Designing a minibinder for ribosomal protein bL12

The surface this binder covers on the bacterial large ribosomal subunit protein bL12 is mostly helical, with some adjoining loops, and mixes hydrophobic side chains with charged ones. The binder has 66 residues and lays two helices against it.

Target sequence: MVTEKKSKKETKSDGGVAVAEMGDKVSQAVELIENMSVLELSELSKTLQDKFGVQAAMPMAAAAPAGGGKGAAVVAEEKTDFTVMLQSTGDKKIQVIKVVRELTGLGLKEAKDLVDGAPKPIREGIPRDEAESLKAKLVEAGATVEIK

Starting binder: SHNYSADELRDIIYILFGAVDTADRRLREAARRDPDGPITRLARETVRGFEVMAMVTIDRYAAALQ

Modelled complex:
Amino acid sequence: MVTEKKSKKETKSDGGVAVAEMGDKVSQAVELIENMSVLELSELSKTLQDKFGVQAAMPMAAAAPAGGGKGAAVVAEEKTDFTVMLQSTGDKKIQVIKVVRELTGLGLKEAKDLVDGAPKPIREGIPRDEAESLKAKLVEAGATVEIK
Amino acid sequence: SHNYSADELRDIIYILFGAVDTADRRLREAARRDPDGPITRLARETVRGFEVMAMVTIDRYAAALQ
């Protein structure tokens, strides 16, 4: 019944368009960027900042520190050697990248590379309670996670 | 202020990921020749600019999925 209609809602949630996740124009734009020099990339960056209304220097000043997880405190469970393994991200890669960056403090490129390289450990040598907390947050974002 | 759809924001994020990767390659190439040269500094600034734009766009994308 709905198979005949290319409605926006079913199409958005349907994995049948996974190939179109990165449309022809997006792929062409990425390919064009790959051939740019540093000067061309700098001009592109400035042009995009202007068009998006983003001021690269100010977002960091506006982000008040939320209080970093200091985590070096005494562990509640004496023996703790758990590892949180990111197994896959399914179709929610961007959301998982965001959460990984927040949980690990990695830069955006490093978080993306970690997610792209799954299966990979996100954290090692942590208490079970902490490992389960991290897993819950990552699973909520759409990741498949294993504690070892 | 323009309201992009979630699909548009996703496409922009993937383009920005490509831009970060390419700018980072250029930074590594430039740093190999002259670690503190003007091209290397420009490349470093360019990587940072794309990363900030990507992070902002990712936050907007996450909000649009609410």

Every structure and outcome here is a computer's prediction of the interface, and none comes from an experiment. Each mutant is compared with the parent, the best design up to that point, and its changes are kept only if it beats that parent. Residues belong to the binder unless marked as the target's.

Problem: What happens on changing aspartate 21 to asparagine and aspartate 59 to alanine? Asp21 forms a salt bridge with target Lys109 and lies near the like-charged target Asp113. Asp59 bridges to target Lys98.

Solution: The modelled interface deteriorates. Asn21 only grazes target Lys109, and Ala59 has no lasting contact. The lost charge pairs probably matter, though their shares cannot be separated.

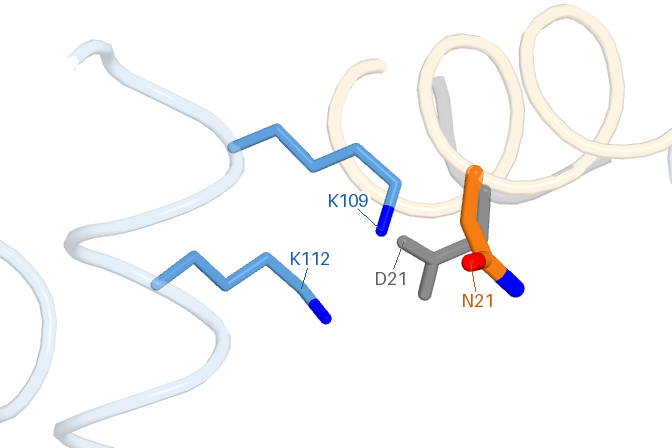
Aspartate 21 to asparagine beside target Lys109 and Lys112, with the old side chain gray, the new one orange and target residues blue. The close-ups each come from a single predicted structure, whose polar contacts are dashed; the description keeps to bonds found in a majority of the models.

Problem: Asp24 rests against target Lys109, and Val52 against target Pro59. What follows from aspartate 24 to glutamate with valine 52 to asparagine?

Solution: Predicted affinity is about the same. Glu24 keeps its contact but nears the negative target Glu110, while Asn52 just brushes target Ala57. Glu51 gains a hydrogen bond to the backbone of target Leu108, so small gains and losses may cancel.

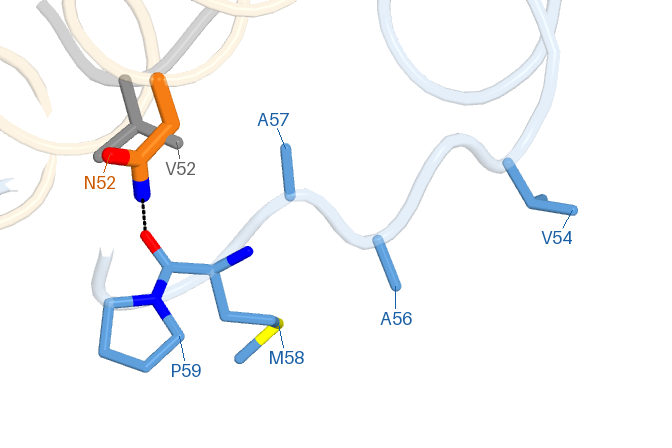
Valine 52 to asparagine, with target residues Val54 and Ala56 through Pro59.

Problem: Thr46, on the second helix, sits against target Leu41 and Ser42. How does threonine 46 to valine fare?

Solution: The modelled interaction holds steady. Valine has nearly the same shape and touches the same residues, suggesting that the threonine hydroxyl adds little.

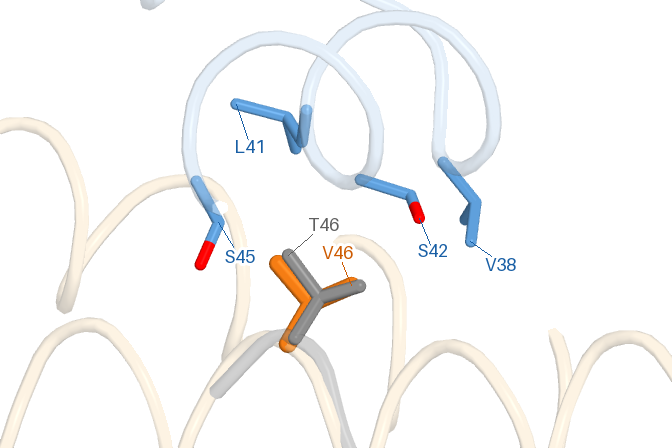
Threonine 46 to valine, with target Val38, Leu41, Ser42 and Ser45.

Problem: Asp7 has no stable target contact, and Ala62 touches target Lys98. What do aspartate 7 to glutamate and alanine 62 to leucine do?

Solution: The modelled interface improves, and this mutant becomes the parent. Glu7 still has no partner, while Leu62 lies against target Gln95. The larger side chain may cover more of the target's helix, but neither change is tested alone.

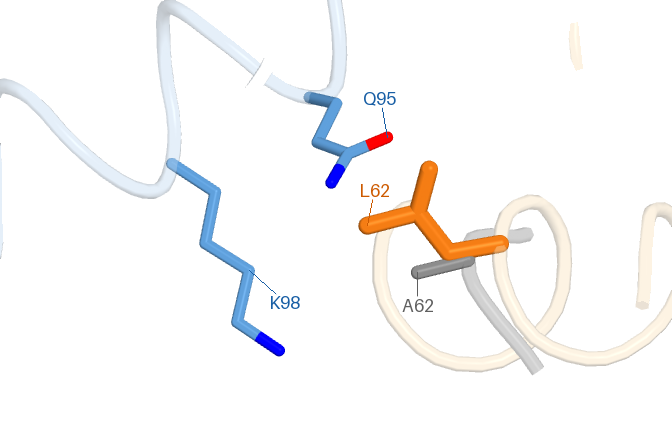
Alanine 62 to leucine, with target Gln95 and Lys98.

Problem: Glu51 lies near the like-charged target Glu110, and Met55 leans on target Arg101 and Leu108. What comes of glutamate 51 to tyrosine with methionine 55 to tryptophan?

Solution: Predicted affinity is much lower. Tyr51 reaches target Met60, Gly107 and Leu108, and Trp55 adds target Ile97 and Lys98. However, Val20 loses target Lys109 and Thr22 loses target Leu41. The large rings may push the first helix out of position.

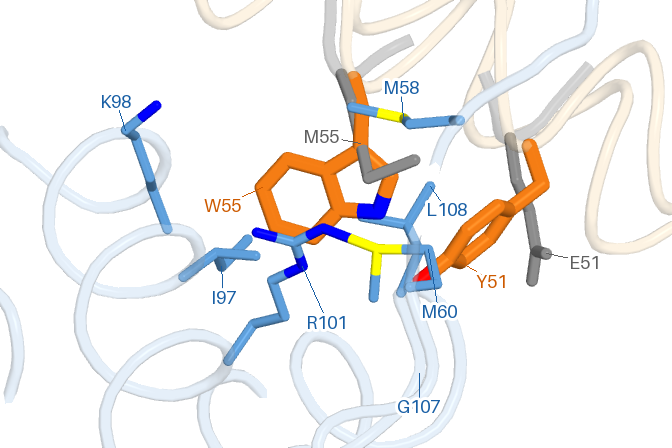
Glutamate 51 to tyrosine and methionine 55 to tryptophan, with target residues including Met60, Ile97, Arg101 and Leu108.

Problem: Thr22 nestles against target Ile33, Glu34 and Leu41, while Ala54 skims target Leu108. How does the binder take threonine 22 to serine and alanine 54 to glutamine?

Solution: The modelled interaction gets much weaker. Ser22 hydrogen-bonds to the backbone of target Ile33 but loses target Glu34. Gln54 presses on target Leu108, and Asp24 leaves target Lys109. A missing methyl group, added bulk, or both may shift the fit.

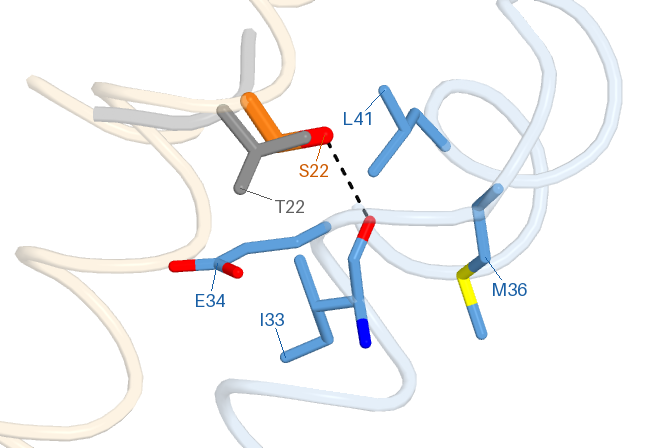
Threonine 22 to serine, with target Ile33, Glu34, Met36 and Leu41.

Problem: Ile13 touches target Ile94, and in this parent Asp21 bridges to target Lys109 and Lys112. What is the effect of isoleucine 13 to phenylalanine with aspartate 21 to leucine?

Solution: The modelled interface deteriorates sharply. Phe13 keeps its partner and Leu21 touches target Lys109, but the salt bridges vanish. Phe17 also loses target Ile97. As with asparagine, removing the charge at 21 is a plausible cause, although the new ring could contribute.

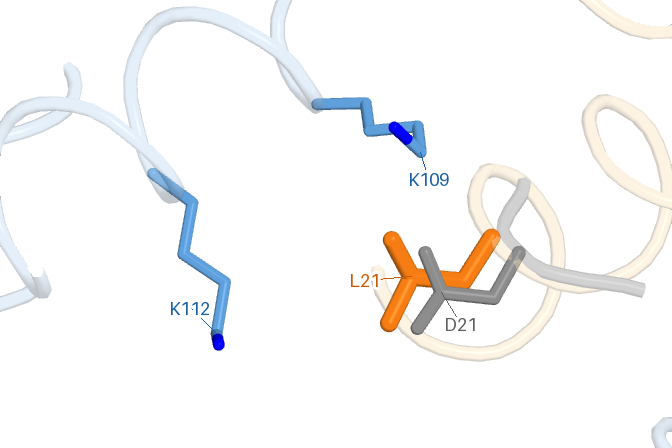
Aspartate 21 to leucine, with target Lys109 and Lys112.

Problem: Neither Asp36, in the loop, nor Val47, on the second helix, makes lasting contact with the target. What happens with aspartate 36 to glutamate and valine 47 to lysine?

Solution: Predicted affinity is higher, and both changes pass into the new parent. Neither new residue holds a steady contact here, so the contacts do not explain the gain. Lysine generally suits an exposed helix better than valine, which might help.

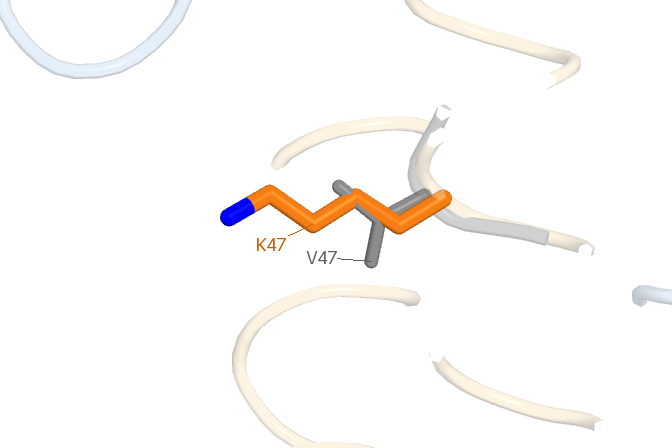
Valine 47 to lysine, with no target residue near enough to draw.

Problem: Phe50 lies against target Leu41, Leu44 and Ser45, while Glu51 grazes target Leu108 and Lys109. What results from phenylalanine 50 to methionine with glutamate 51 to arginine?

Solution: The modelled interaction gets far weaker, and the binder can no longer be placed reliably. Losing the ring may loosen the hydrophobic packing, or arginine may be repelled by the target's nearby positive charges.

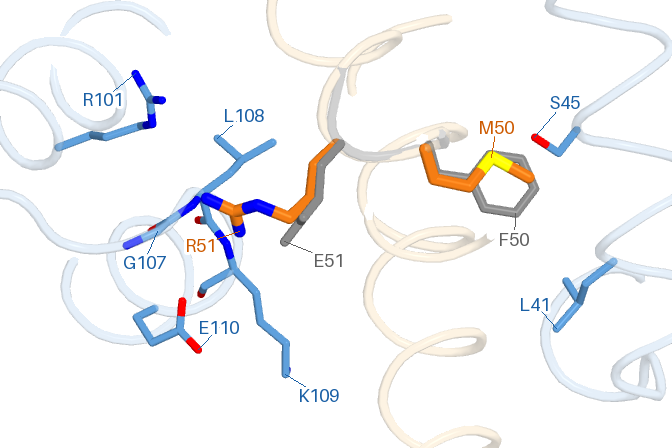
Phenylalanine 50 to methionine and glutamate 51 to arginine, overlaid on the parent's pose, with target residues including Leu41, Ser45, Arg101 and Lys109.

Problem: Gly49 lightly touches target Ser45 and Gln49, and Arg60 hydrogen-bonds to target Gln55. How do glycine 49 to tyrosine and arginine 60 to phenylalanine fare?

Solution: Predicted affinity barely moves. Tyr49 settles against both of glycine's neighbours and hydrogen-bonds to the backbone of target Gln49, while Phe60 finds no steady partner. There seems to be room for a ring at 49, without a clear net benefit.

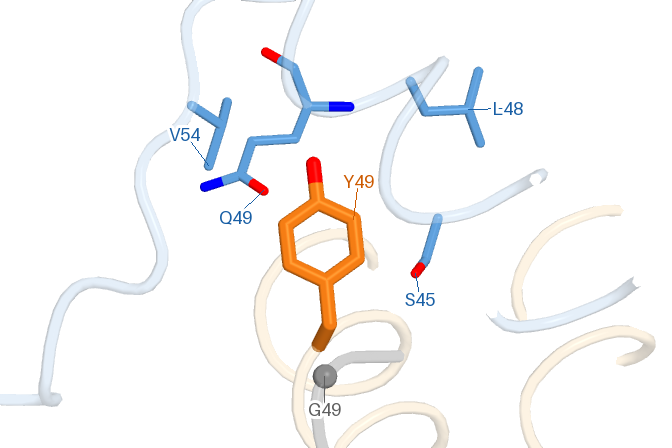
Glycine 49 to tyrosine, with target Ser45, Leu48, Gln49 and Val54.

Problem: Thr57, on the second helix, has no consistent target contact. What does threonine 57 to histidine do?

Solution: The modelled interaction gets stronger, making this mutant the parent. His57 rests on target Phe52, Met53 and Val56 gain target Val54, and Glu51 hydrogen-bonds to the backbone of target Lys109. The ring probably reaches an aromatic surface that threonine is too short to use.

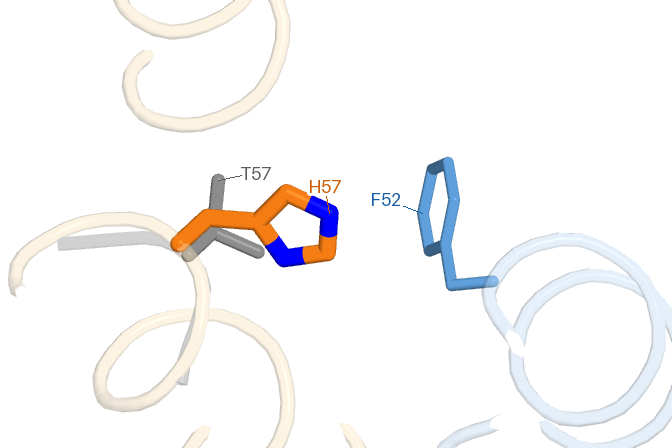
Threonine 57 to histidine, with target Phe52.

Problem: Met53 stretches across target Ser45, Leu48, Gln49, Phe52 and Val54. What follows from methionine 53 to leucine?

Solution: The modelled interface is essentially unchanged. Leu53 gives up target Ser45 and Phe52, though Tyr4 now touches the latter. Either hydrophobic side chain appears to cover enough of this patch.

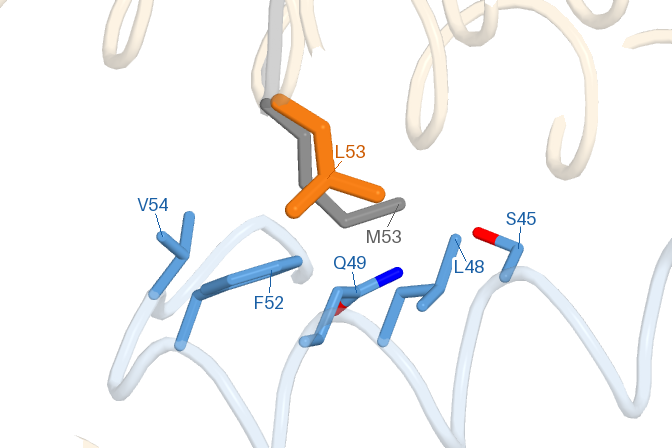
Methionine 53 to leucine, with target Ser45, Leu48, Gln49, Phe52 and Val54.

Problem: Tyr14, on the first helix, only brushes target Val26, Val30 and Ile94. How does tyrosine 14 to tryptophan compare?

Solution: Predicted affinity stays level. Trp14 reaches target Met22, but this contact is perhaps too peripheral to matter.

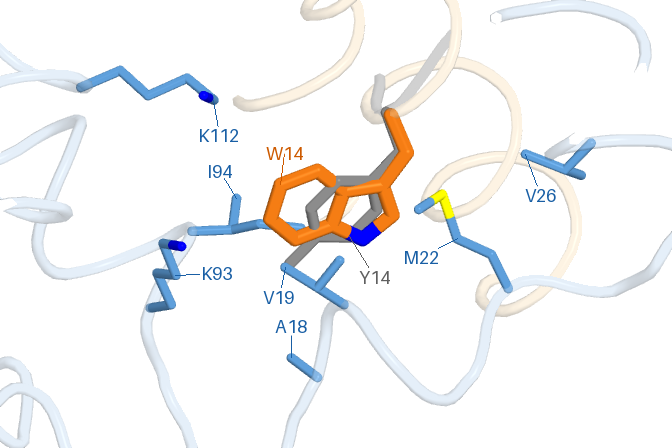
Tyrosine 14 to tryptophan, with target residues including Met22, Val26 and Ile94.

Problem: Ala23 skims target Leu41. Glu51 touches target Leu108 and bonds to the backbone of target Lys109, near target Glu110. What comes of alanine 23 to threonine with glutamate 51 to isoleucine?

Solution: Predicted affinity is far lower, and no dependable binding arrangement emerges. Isoleucine cannot make glutamate's hydrogen bond, and threonine might crowd position 23. Either could be responsible.

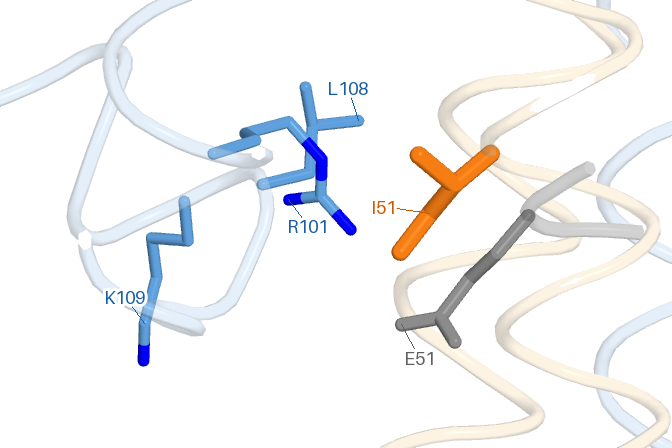
Glutamate 51 to isoleucine, with target Arg101, Leu108 and Lys109.

Problem: Gly18 makes faint contact with target Val30 and Ile33. What is the effect of glycine 18 to tyrosine?

Solution: The modelled interaction gets weaker. Tyr18 presses on target Val30, and farther away Glu51 loses its bond to target Lys109. Glycine probably lets the helices approach closely, whereas a ring props them apart.

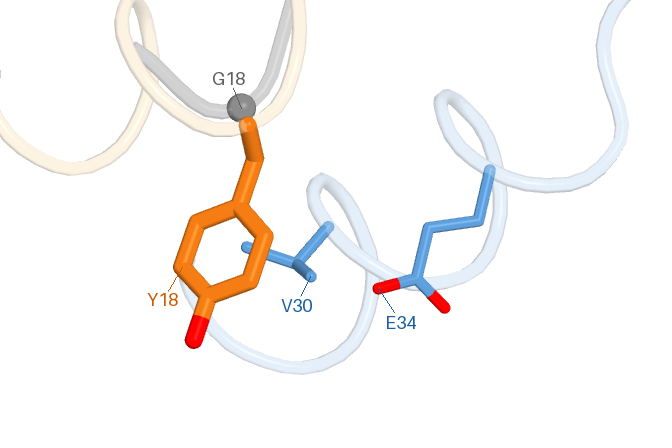
Glycine 18 to tyrosine, with target Val30 and Glu34.

Problem: Ala19 sits on target Ile33, and Val52 on target Ala56. What happens with alanine 19 to tryptophan and valine 52 to histidine?

Solution: The modelled interface deteriorates. Trp19 adds target Leu44 and Leu48, and His52 touches target Ala57, but Asp11 loses target Val26 and Ile15 loses target Ala29. Tryptophan may lift the first helix, although histidine cannot be ruled out.

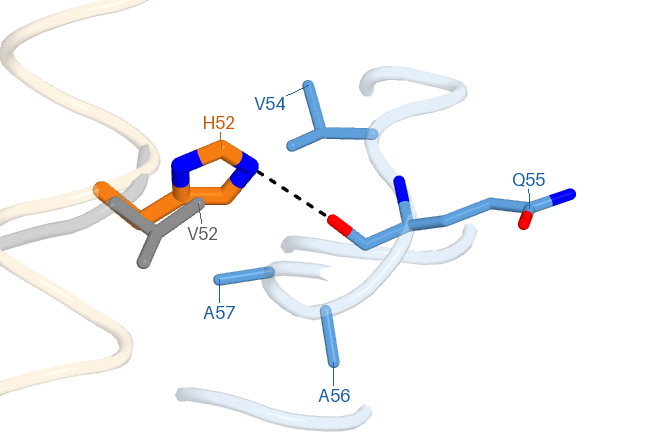
Valine 52 to histidine, with target Val54, Gln55, Ala56 and Ala57.

Problem: Arg26 hydrogen-bonds to the backbone of target Glu34 and Met36 and lies against target Val38. Glu51 meets target Leu108 and Lys109. How do arginine 26 to glycine and glutamate 51 to aspartate fare?

Solution: Predicted affinity is lower. Asp51 gains a salt bridge with target Arg101 and bonds to the backbone of target Leu108. Gly26, however, scarcely reaches target Val38, and Ala19 loses target Ile33. Losing arginine's hydrogen bonds is a likely cost, though the shorter acid may also matter.

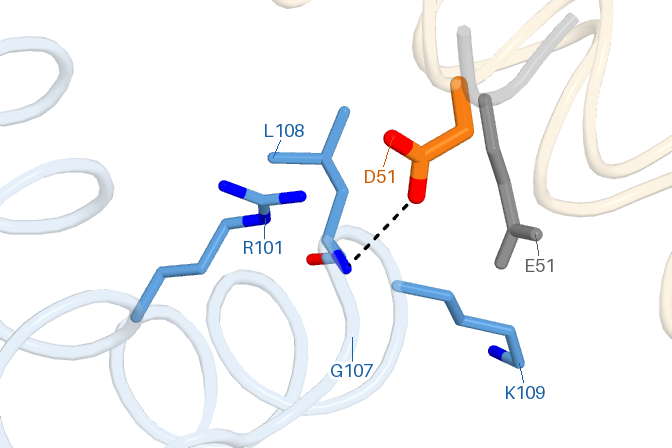
Glutamate 51 to aspartate, with target Arg101, Gly107, Leu108 and Lys109.

Problem: Gly18 grazes target Val30 and Ile33, while Met55 rests on target Arg101 and Leu108. What results from glycine 18 to phenylalanine with methionine 55 to aspartate?

Solution: The modelled interaction gets much weaker. Phe18 meets target Val30, Ile33 and Glu34. Asp55 forms a salt bridge with target Arg101 but leaves target Leu108. Crowding at 18, as with tyrosine, may compound the loss of hydrophobic packing at 55.

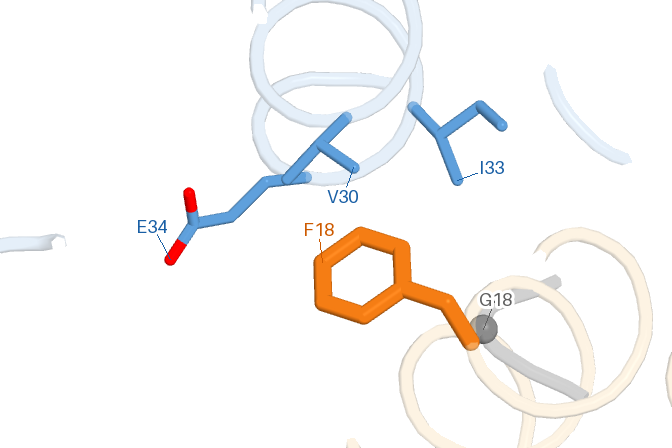
Glycine 18 to phenylalanine, with target Val30, Ile33 and Glu34.

Problem: In this parent, Arg60 only skims target Phe52 and Val54. What does arginine 60 to glutamine do?

Solution: The modelled interface is much as before. Like phenylalanine earlier, Gln60 makes no lasting contact, suggesting that this position contributes little.

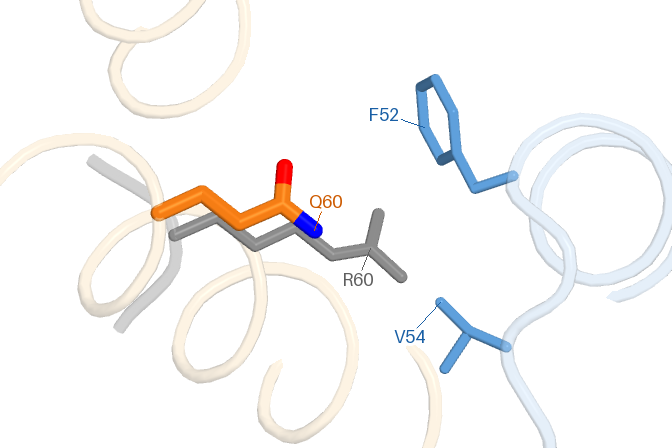
Arginine 60 to glutamine, with target Phe52 and Val54.

The best design overall is the histidine 57 mutant, which also carries Glu7, Glu36, Lys47 and Leu62. Its modelled interface is confidently placed and much improved over the start. Here Lys47 does touch target Lys109, and Leu62 meets both target Gln95 and Lys98.

Final binder: SHNYSAEELRDIIYILFGAVDTADRRLREAARRDPEGPITRLARETKRGFEVMAMVHIDRYLAALQ

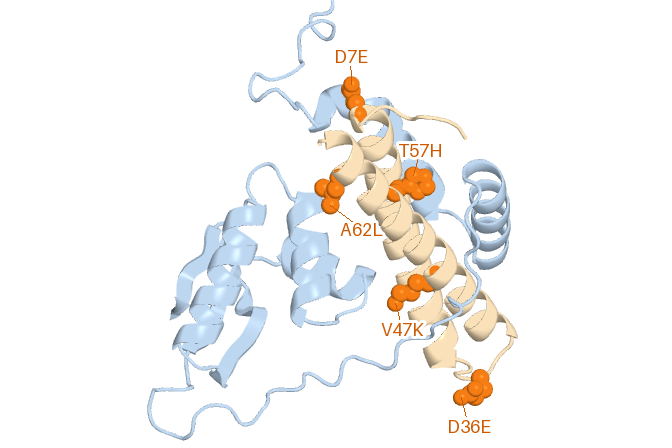
The final complex, with the target pale blue, the binder pale orange and side chains that differ from the start as orange spheres.

Against this target, the predictions favor hydrophobic packing along the helices: Phe50 on target Leu41 and Leu44, methionine or leucine at 53 on target Leu48, and Met55 on target Leu108. Thr22 fits beside target Ile33, and threonine or valine serves at 46. Histidine at 57, against target Phe52, is the one gain traced to a single change. Leucine at 62 comes with another gain, while positions 14 and 60 tolerate the replacements tried.

The predictions also favor acids at 21 and 59 facing the target's lysines, Arg26 bonding to the target's backbone, and glutamate at 51. These preferences are less certain, because each position is only changed alongside another.

They disfavor removing those charges and adding bulk where the fit is close. Position 18 does best as glycine, and probably 19 as alanine. A large ring that gains contacts in one spot can cost the modelled interface more elsewhere.